User: The target is a bacterial Pleckstrin homology domain-containing protein from Bacillota.

Target sequence: MIDFKDSRFIITDKKSNTNVHKNIQAMLNDEERVVEFYVSEKFPVPSEILFTTKRIIICTYEDPELPIFSFLPYSKFIAFSVKNFNQDELENELELYSYYINKMSFEFPGRYDLSLIAKLIGNAIG

Starting nanobody, numbered sequentially along the chain: EVQLVESGGGVVQPGGSLRLSCVASRITFPLYLMAWYRQTPGNQRDWLATIRFTEIRFYADSVKGRFTVSRDNAKNTVYLQMNSLRPEDTALYYCRDLDDGYWGQGTLVTVSS

Folding the sequences together gives this model.
């Protein structure tokens, strides 16, 4: 089970948000939608990471048949920072701050535009 | 109900290679968690590899470095590339939908000189 305190996820791929796993779909609220669907192939562990309209859902796979689902509501973070260069050679970054987790960061290939998830998080935090 | 059909089995010499395919039909949702197993007579089916819809892959220690699982989601097909085959790899190979537990009927691989 992953400890989210001072955690860092390195995003390696983005998938279509229309083909979310049925077990995840069953856990979404009625009006909740997946906005972005990312993959971290290795670091810190193989993970599927979904930014929804309300929260971050992280699926971690230490056992391929027994995934762990973690739910991180946007409203429970106190601050965030976004570096959004939108260029292939530069990394984009999202950092989320919470008293409980301290800092959680996501590093993206520069080609990934973070503007939409920044709006979602900003609306939820204030 | 999901229907899984394996193919690509056959007879091969030690050190050779085979590529198995598993085509899924009658699906209403994407198949998220697909796996390969093999079975020798008198034994339980042994897990070999798992691949997720996102292409995150897992392998049994016995096949790491020799076998590669892959998938083509547009074709609803999962593959097992088997290299450096050994006589002990002789078995009936099955694909499985781990989400709902359905099995294919298997494809036979024989490794003999």
């Amino acid at each position: 089970m992953i400890d989210f305190k001072d955690s860092r996820f390195i995003i390696t791929d983005k998938k279509s948000n229309t083909n979310v796993h049925k077990n995840i779909q069953a856990m979404l609220n009625d009006e909740e939608r997946v906005v972005e669907f990312y993959v971290s192939e290795k670091f810190p562990v193989p993970s599927e990471i979904l930014f929804t309209t309300k929260r971050i859902i992280i699926c971690t796979y230490e056992d391929p048949e027994l995934p762990i689902f973690s739910f991180l509501p946007y409203s429970k973070f106190i601050a965030f920072s976004v570096k959004n260069f939108n260029q292939d050679e530069l990394e984009n970054e999202l950092e989320l701050y919470s008293y409980y987790i301290n800092k959680m960061s996501f590093e993206f290939p520069g080609r990934y535009d973070l503007s939409l998830i920044a709006k979602l998080i900003g609306n939820a935090i204030g | 109900e999901v229907q899984l059909v394996e193919s690509g089995g056959g007879v091969v010499q030690p050190g050779g290679s085979l590529r198995l395919s598993c085509v899924a039909s009658r699906i209403t949702f994407p198949l998220y968690l697909m796996a390969w197993y093999r079975q020798t007579p008198g034994n339980q089916r042994d897990w070999l590899a798992t691949i997720r819809f996102t292409e995150i892959r897992f392998y049994a220690d016995s096949v790491k470095g020799r076998f590669t699982v892959s998938r083509d989601n547009a074709k609803n097909t999962v593959y097992l590339q088997m290299n450096s085959l050994r006589p002990e790899d002789t078995a009936l190979y099955y694909c499985r939908d781990l989400d709902d537990g359905y099995w294919g009927q298997g494809t036979l691989v024989t490794v003999s000189s």

Advisor: All structures and outcomes here are predicted by computation and have not been tested experimentally.

User: What does Phe53Tyr do in the nanobody's CDR2? The starting design has no reliable pose, so Phe53 has no assigned contacts.

Advisor: The predicted effect is positive, and this variant becomes the reference. Tyr53 rests against target Asn19 and hydrogen-bonds to it. The added hydroxyl may help fix the loop in place.

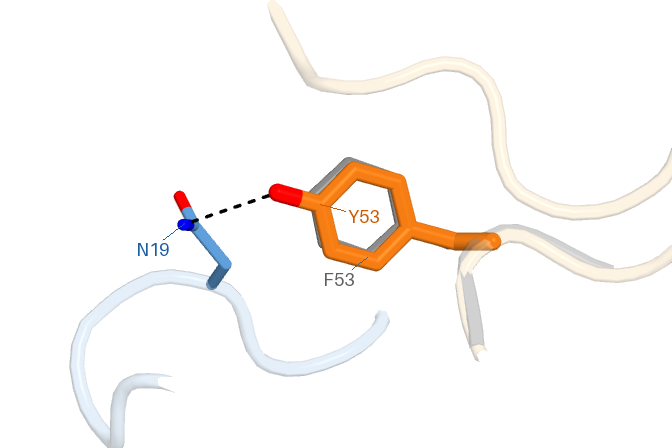
Phe53Tyr beside target Asn19, with the old side chain gray, the new one orange and target residues blue. These views use one predicted model apiece and draw its polar contacts as dashes; the text goes by what most predictions agree on, which may be fewer bonds.

User: What about Arg52Phe with Tyr53Glu? Arg52 forms a salt bridge with target Glu48 and a hydrogen bond with Tyr61, while Tyr53 holds target Asn19.

Advisor: The pair is predicted to weaken binding greatly, leaving no dependable pose. Phenylalanine cannot make arginine's polar bonds and glutamate lacks tyrosine's ring, so either could be responsible.

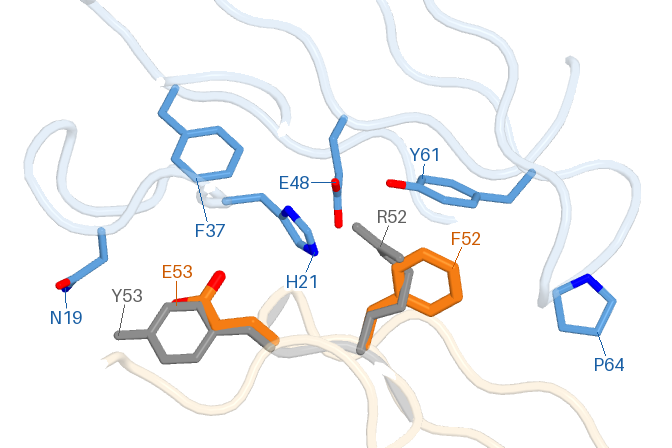
Arg52Phe and Tyr53Glu overlaid on the reference pose, near target Asn19, Glu48 and Tyr61.

User: And Thr54Tyr? This CDR2 threonine touches target Lys15, Phe37 and Val39 and hydrogen-bonds to Glu48.

Advisor: The predicted effect is strongly negative, and the nanobody's placement becomes uncertain. With these neighbors, the larger ring may not find a fit that repays losing threonine's hydrogen bond.

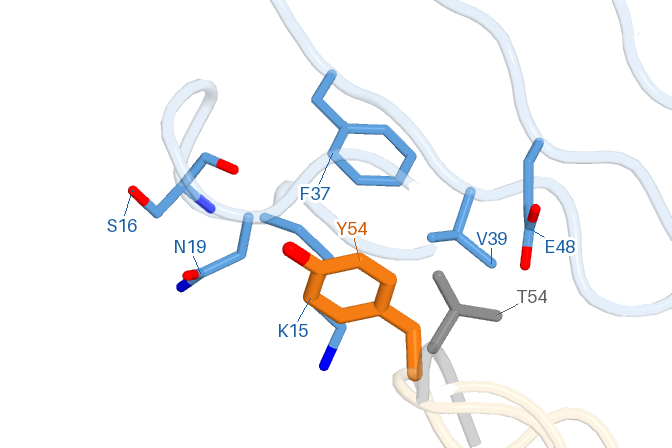
Thr54Tyr overlaid on the reference pose, near target Lys15, Phe37, Val39 and Glu48.

User: In CDR1, Tyr32 lies against target Val20 and His21 and bonds to the Asn19 backbone, while Leu33 grazes target Pro64. How do Tyr32Asp and Leu33Ile fare?

Advisor: They are predicted to weaken binding sharply, and no clear pose emerges. Trading an aromatic ring for a short acid seems the bigger disruption, though the edits are not separated.

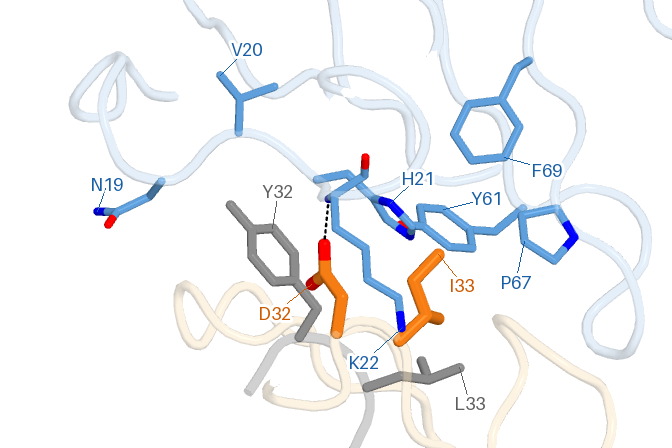
Tyr32Asp and Leu33Ile near target Asn19, Val20 and His21.

User: What happens with Phe29Glu and Arg52Thr? Phe29 in CDR1 makes no consistent contact, and Arg52 engages target Glu48 and Tyr61.

Advisor: This variant is predicted to strengthen binding greatly and becomes the reference. Glu29 meets target Lys22, and Thr52 hydrogen-bonds to Glu48 while touching Tyr61. The nanobody's Tyr32 now also bonds to target Glu48, and its Leu33 reaches Pro67, though its Ile56 leaves Pro46. A smaller residue at 52 may let CDR1 approach, and an acid suits a lysine neighbor, but the credit cannot be divided.

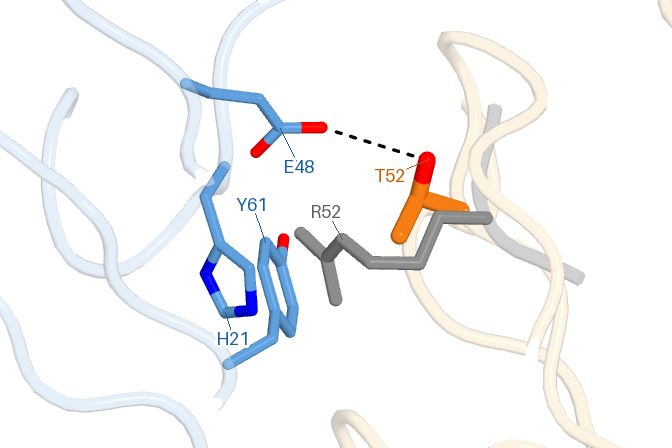
Arg52Thr near target His21, Glu48 and Tyr61.

User: How about Thr54Asp? Thr54 now contacts target Lys15 and Phe37 and keeps its bond to Glu48.

Advisor: The predicted effect is very negative, with no trustworthy pose. Aspartate probably repels target Glu48, to which threonine can donate a hydrogen bond.

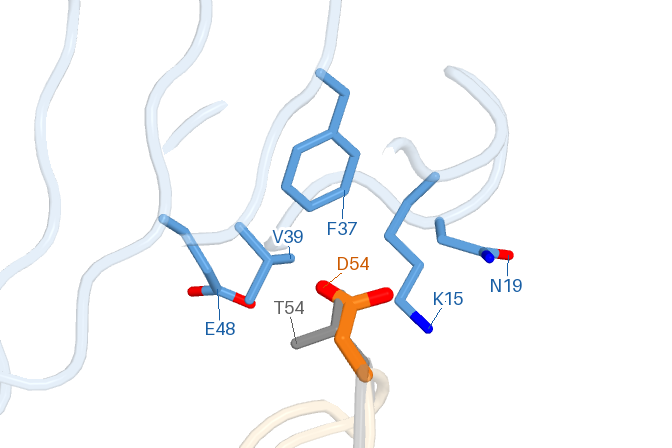
Thr54Asp near target Lys15, Phe37 and Glu48.

User: What of Tyr32Lys with Leu98Phe? Tyr32 touches target Val20, His21 and Glu48, and Leu98 in CDR3 leans on target Glu65.

Advisor: Together they are predicted to weaken binding severely, and the pose is unresolved. Lysine might pair with target Glu48, but it lacks the ring's broad surface. Phe98 could also contribute.

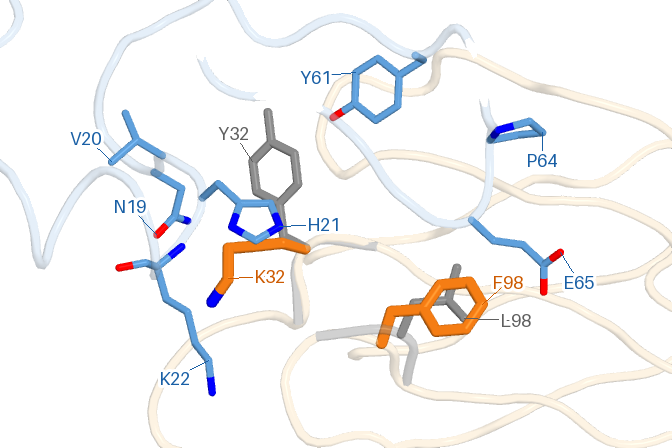
Tyr32Lys and Leu98Phe overlaid on the reference pose, near target Val20, His21 and Glu65.

User: Suppose Thr52Arg and Tyr53Phe restore two starting residues. Thr52 bonds to target Glu48, and Tyr53 to Asn19.

Advisor: The predicted effect is heavily negative. Arg52 regains its bonds to target Glu48 and Tyr61, and the nanobody's Glu55 pairs with Lys15. However, Phe53 touches target Asn19 without a hydrogen bond, Tyr32 loses Glu48, and Leu33 loses Pro67. The added salt bridges apparently cannot make up for these losses.

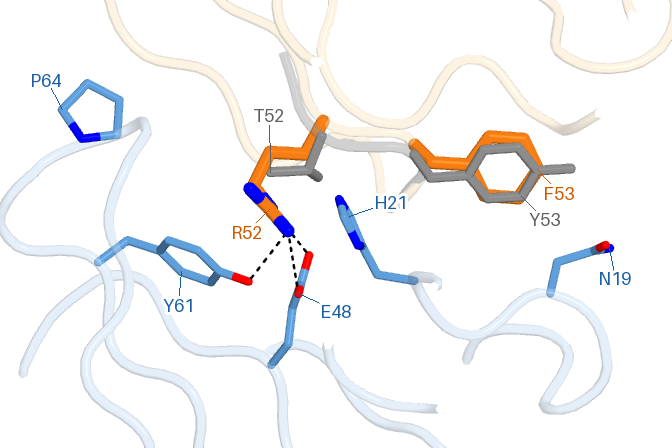
Thr52Arg and Tyr53Phe near target Asn19, Glu48 and Tyr61.

User: And Thr54Asp with Phe58Leu? Thr54 bonds to target Glu48, while Phe58 in CDR2 covers target Pro46, Tyr61 and Pro64.

Advisor: This is predicted to weaken binding greatly, without a settled pose. Thr54Asp does the same alone, so the result says little about Leu58.

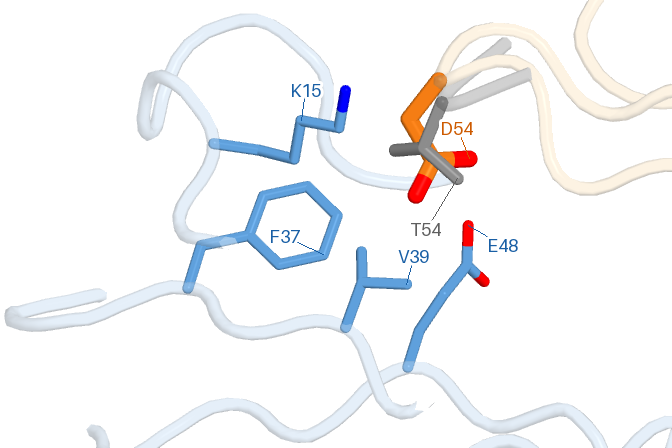
Thr54Asp near target Lys15, Phe37, Val39 and Glu48.

User: What do Leu33Glu and Tyr53Leu do? Leu33 sits against target Pro67, and Tyr53 bonds to target Asn19.

Advisor: Their predicted effect is strongly negative, and no pose is convincing. Glutamate would bring charge to a nonpolar contact, and leucine's side chain cannot hydrogen-bond. Either may matter.

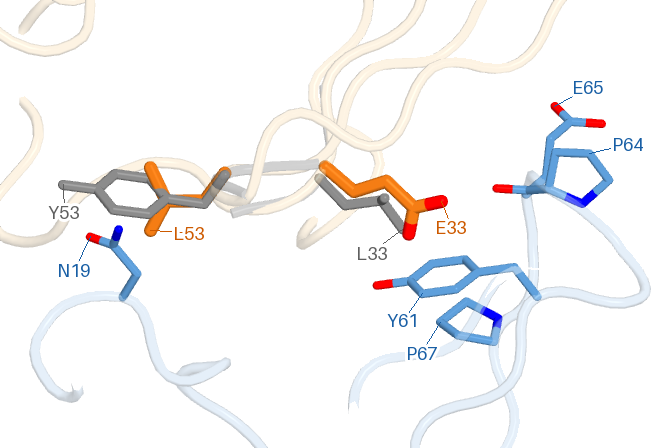
Leu33Glu and Tyr53Leu near target Asn19 and Pro67.

User: Consider Phe58Gly with Asp99Thr. Phe58 spans target Pro46, Tyr61 and Pro64, and Asp99 in CDR3 hydrogen-bonds to target His21.

Advisor: The variant is predicted to weaken binding by a wide margin. Gly58 only brushes target Pro64, and Thr99 touches His21 without bonding. The nanobody's Thr50 and Tyr53 also lose their bonds to the target's Pro64 backbone and Asn19. Uncovering the hydrophobic patch is a plausible cause, although Thr99 may share the blame.

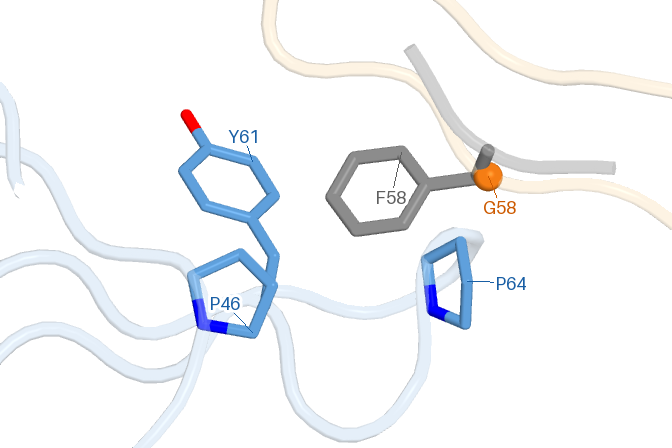
Phe58Gly near target Pro46, Tyr61 and Pro64.

User: How do Glu29Gln and Thr54Arg compare with the reference? Glu29 touches target Lys22, and Thr54 sits among target Lys15, Phe37 and Glu48.

Advisor: The predicted effect is again very negative, with no reliable placement. Glutamine removes a charge near target Lys22, and arginine adds a positive one near Lys15. This pair cannot distinguish the two.

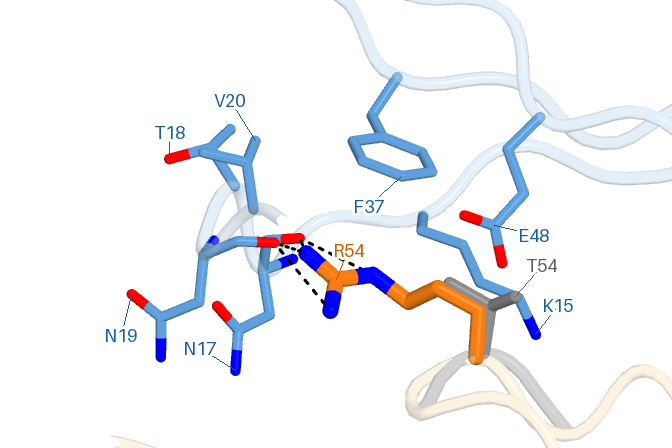
Thr54Arg near target Lys15, Asn19, Phe37 and Glu48.

User: What about Tyr53His with Thr54Trp? The current residues hydrogen-bond to target Asn19 and Glu48, respectively.

Advisor: They are predicted to weaken binding markedly, leaving the pose undefined. Histidine may not reproduce tyrosine's bond, and tryptophan's double ring may fit poorly here.

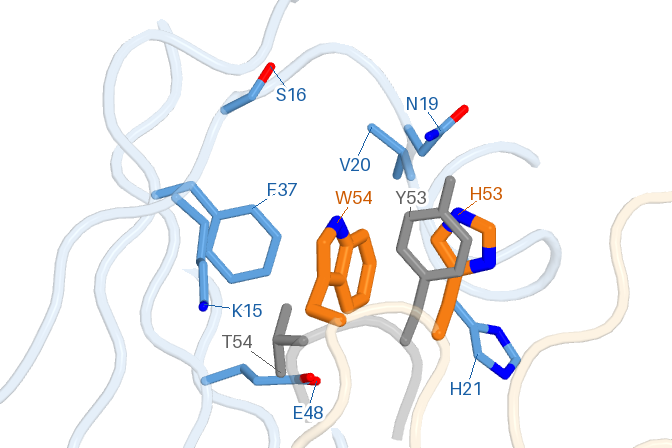
Tyr53His and Thr54Trp near target Lys15, Asn19, Phe37 and Glu48.

User: And Thr54Arg alone, replacing the threonine beside target Lys15, Phe37 and Glu48?

Advisor: Its predicted effect is strongly negative, with no firm pose. It could therefore account for the result of its pairing with Glu29Gln. A long, charged side chain seems ill-suited to this partly aromatic site, despite the nearby acid.

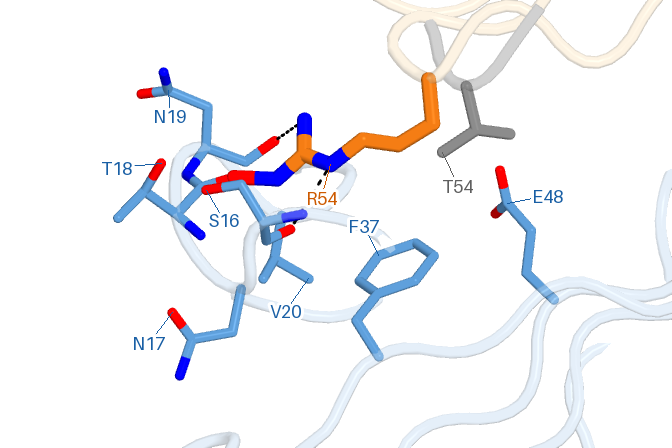
Thr54Arg near target Asn19, Val20, Phe37 and Glu48.

User: What happens when Thr54Tyr joins Phe58Leu? Thr54 contacts target Lys15, Phe37 and Glu48, and Phe58 contacts target Pro46, Tyr61 and Pro64.

Advisor: The pair is predicted to strengthen binding and becomes the reference. Tyr54 keeps those three neighbors, adds target His21 and Ile24, and hydrogen-bonds to Lys15 and the His21 backbone. Leu58 retains all of phenylalanine's partners. In CDR1, Pro30 and Tyr32 gain backbone bonds to target His21, and Tyr32 reaches Asn23 while leaving Val20.

Thr54Tyr alone has the opposite predicted effect in the earlier design. Leu58, or the Glu29 and Thr52 adopted since, may allow the shift that accommodates the ring.

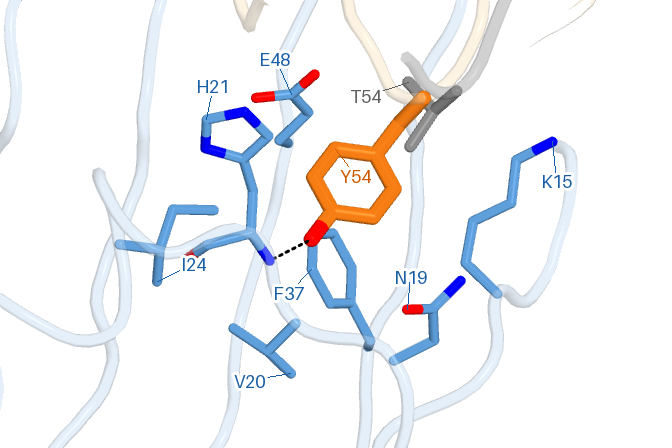
Thr54Tyr near target Lys15, His21, Ile24, Phe37 and Glu48.

User: What about Glu29Asp with Asp99Ser? Glu29 touches target Lys22 and bonds to its backbone, while Asp99 now only skims target Asn23.

Advisor: The predicted effect is negative. Asp29 swaps the backbone bond for a salt bridge with target Lys22, and Ser99 still only skims Asn23. The nanobody's Tyr54 and Ile56 lose contact with target Lys15 and Pro46, respectively, which hints at a small shift in CDR2.

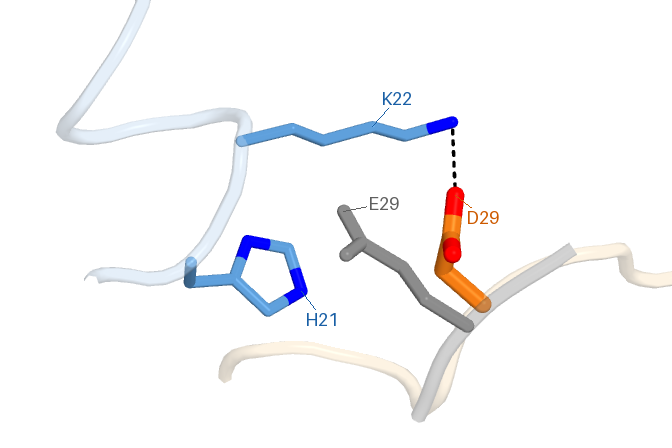
Glu29Asp near target His21 and Lys22.

User: And Glu29Asp by itself, at that same contact with target Lys22?

Advisor: The predicted effect is about neutral, so Glu29 stays. The salt bridge seems an even trade for the backbone bond. That points to Asp99Ser in the previous variant, though its sparse contacts do not explain why.

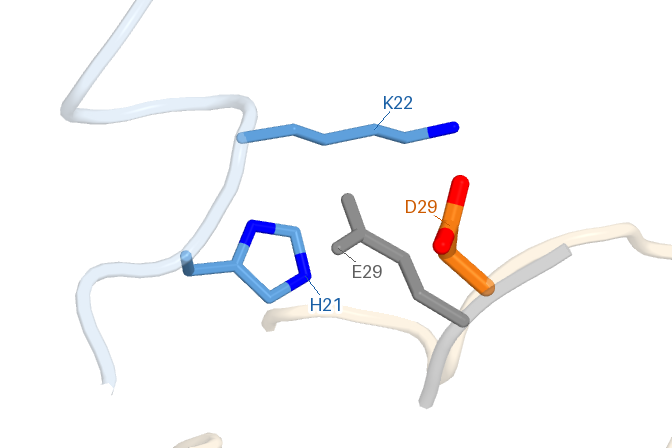
Glu29Asp alone, beside target His21 and Lys22.

User: How does Glu29Asp fare with Tyr32His? Glu29 holds target Lys22. Tyr32 touches target His21, Asn23, Ile24 and Phe69 and hydrogen-bonds to His21, Glu48 and Tyr61.

Advisor: This is predicted to weaken binding greatly. Asp29 again pairs with target Lys22, but His32 only touches His21 and bonds to Asn23. Since Glu29Asp alone changes little, histidine is the likely cause, probably being too short to reach target Glu48 and Tyr61.

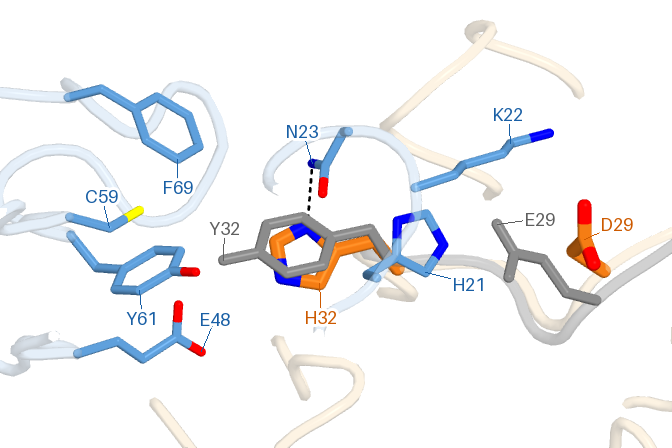
Tyr32His and Glu29Asp near target His21, Lys22, Asn23, Glu48 and Tyr61.

User: Which design is best overall?

Advisor: It is the one carrying Phe29Glu, Arg52Thr, Phe53Tyr, Thr54Tyr and Phe58Leu. It is predicted to bind far more strongly than the start, with moderate confidence in the modelled interface.

Its sequence: EVQLVESGGGVVQPGGSLRLSCVASRITEPLYLMAWYRQTPGNQRDWLATITYYEIRLYADSVKGRFTVSRDNAKNTVYLQMNSLRPEDTALYYCRDLDDGYWGQGTLVTVSS

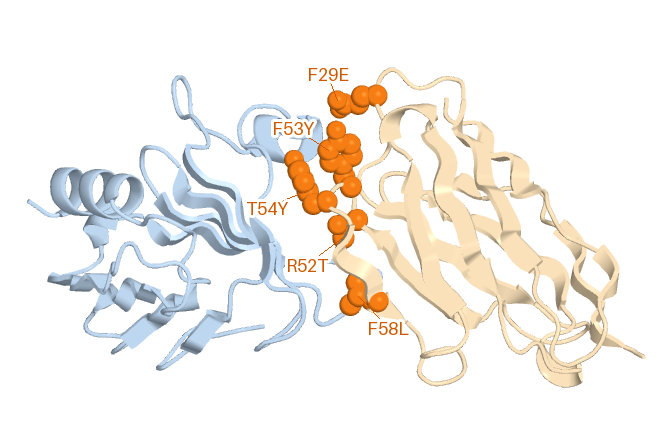
The final complex, with the target pale blue, the nanobody pale orange and the side chains that differ from the start as orange spheres.

User: What does this target want from a binder?

Advisor: The predictions favor neutral hydrogen-bond donors around target Glu48, supported by aromatic contacts. Tyr32 links target His21 to Glu48 and Tyr61, and a compact Thr52 shares the latter two. Tyr53 supplies a hydroxyl for target Asn19. Tyr54 fits among target His21, Ile24 and Phe37, but is favored only in the design with Glu29, Thr52 and Leu58.

Hydrophobic side chains at 33, 56 and 58 cover the target's Tyr61 and nearby prolines. Either acid at 29 suits target Lys22. The nanobody's Tyr37, Trp47, Arg96 and Leu98 surround target Glu65, though none is varied alone.

The predictions argue against charge at 54, dropping the hydroxyl at 53 and replacing Tyr32. With less certainty, they also disfavor glycine at 58 and replacing Asp99. An extra salt bridge is no gain in itself, especially when it comes at the cost of the tyrosines' contacts.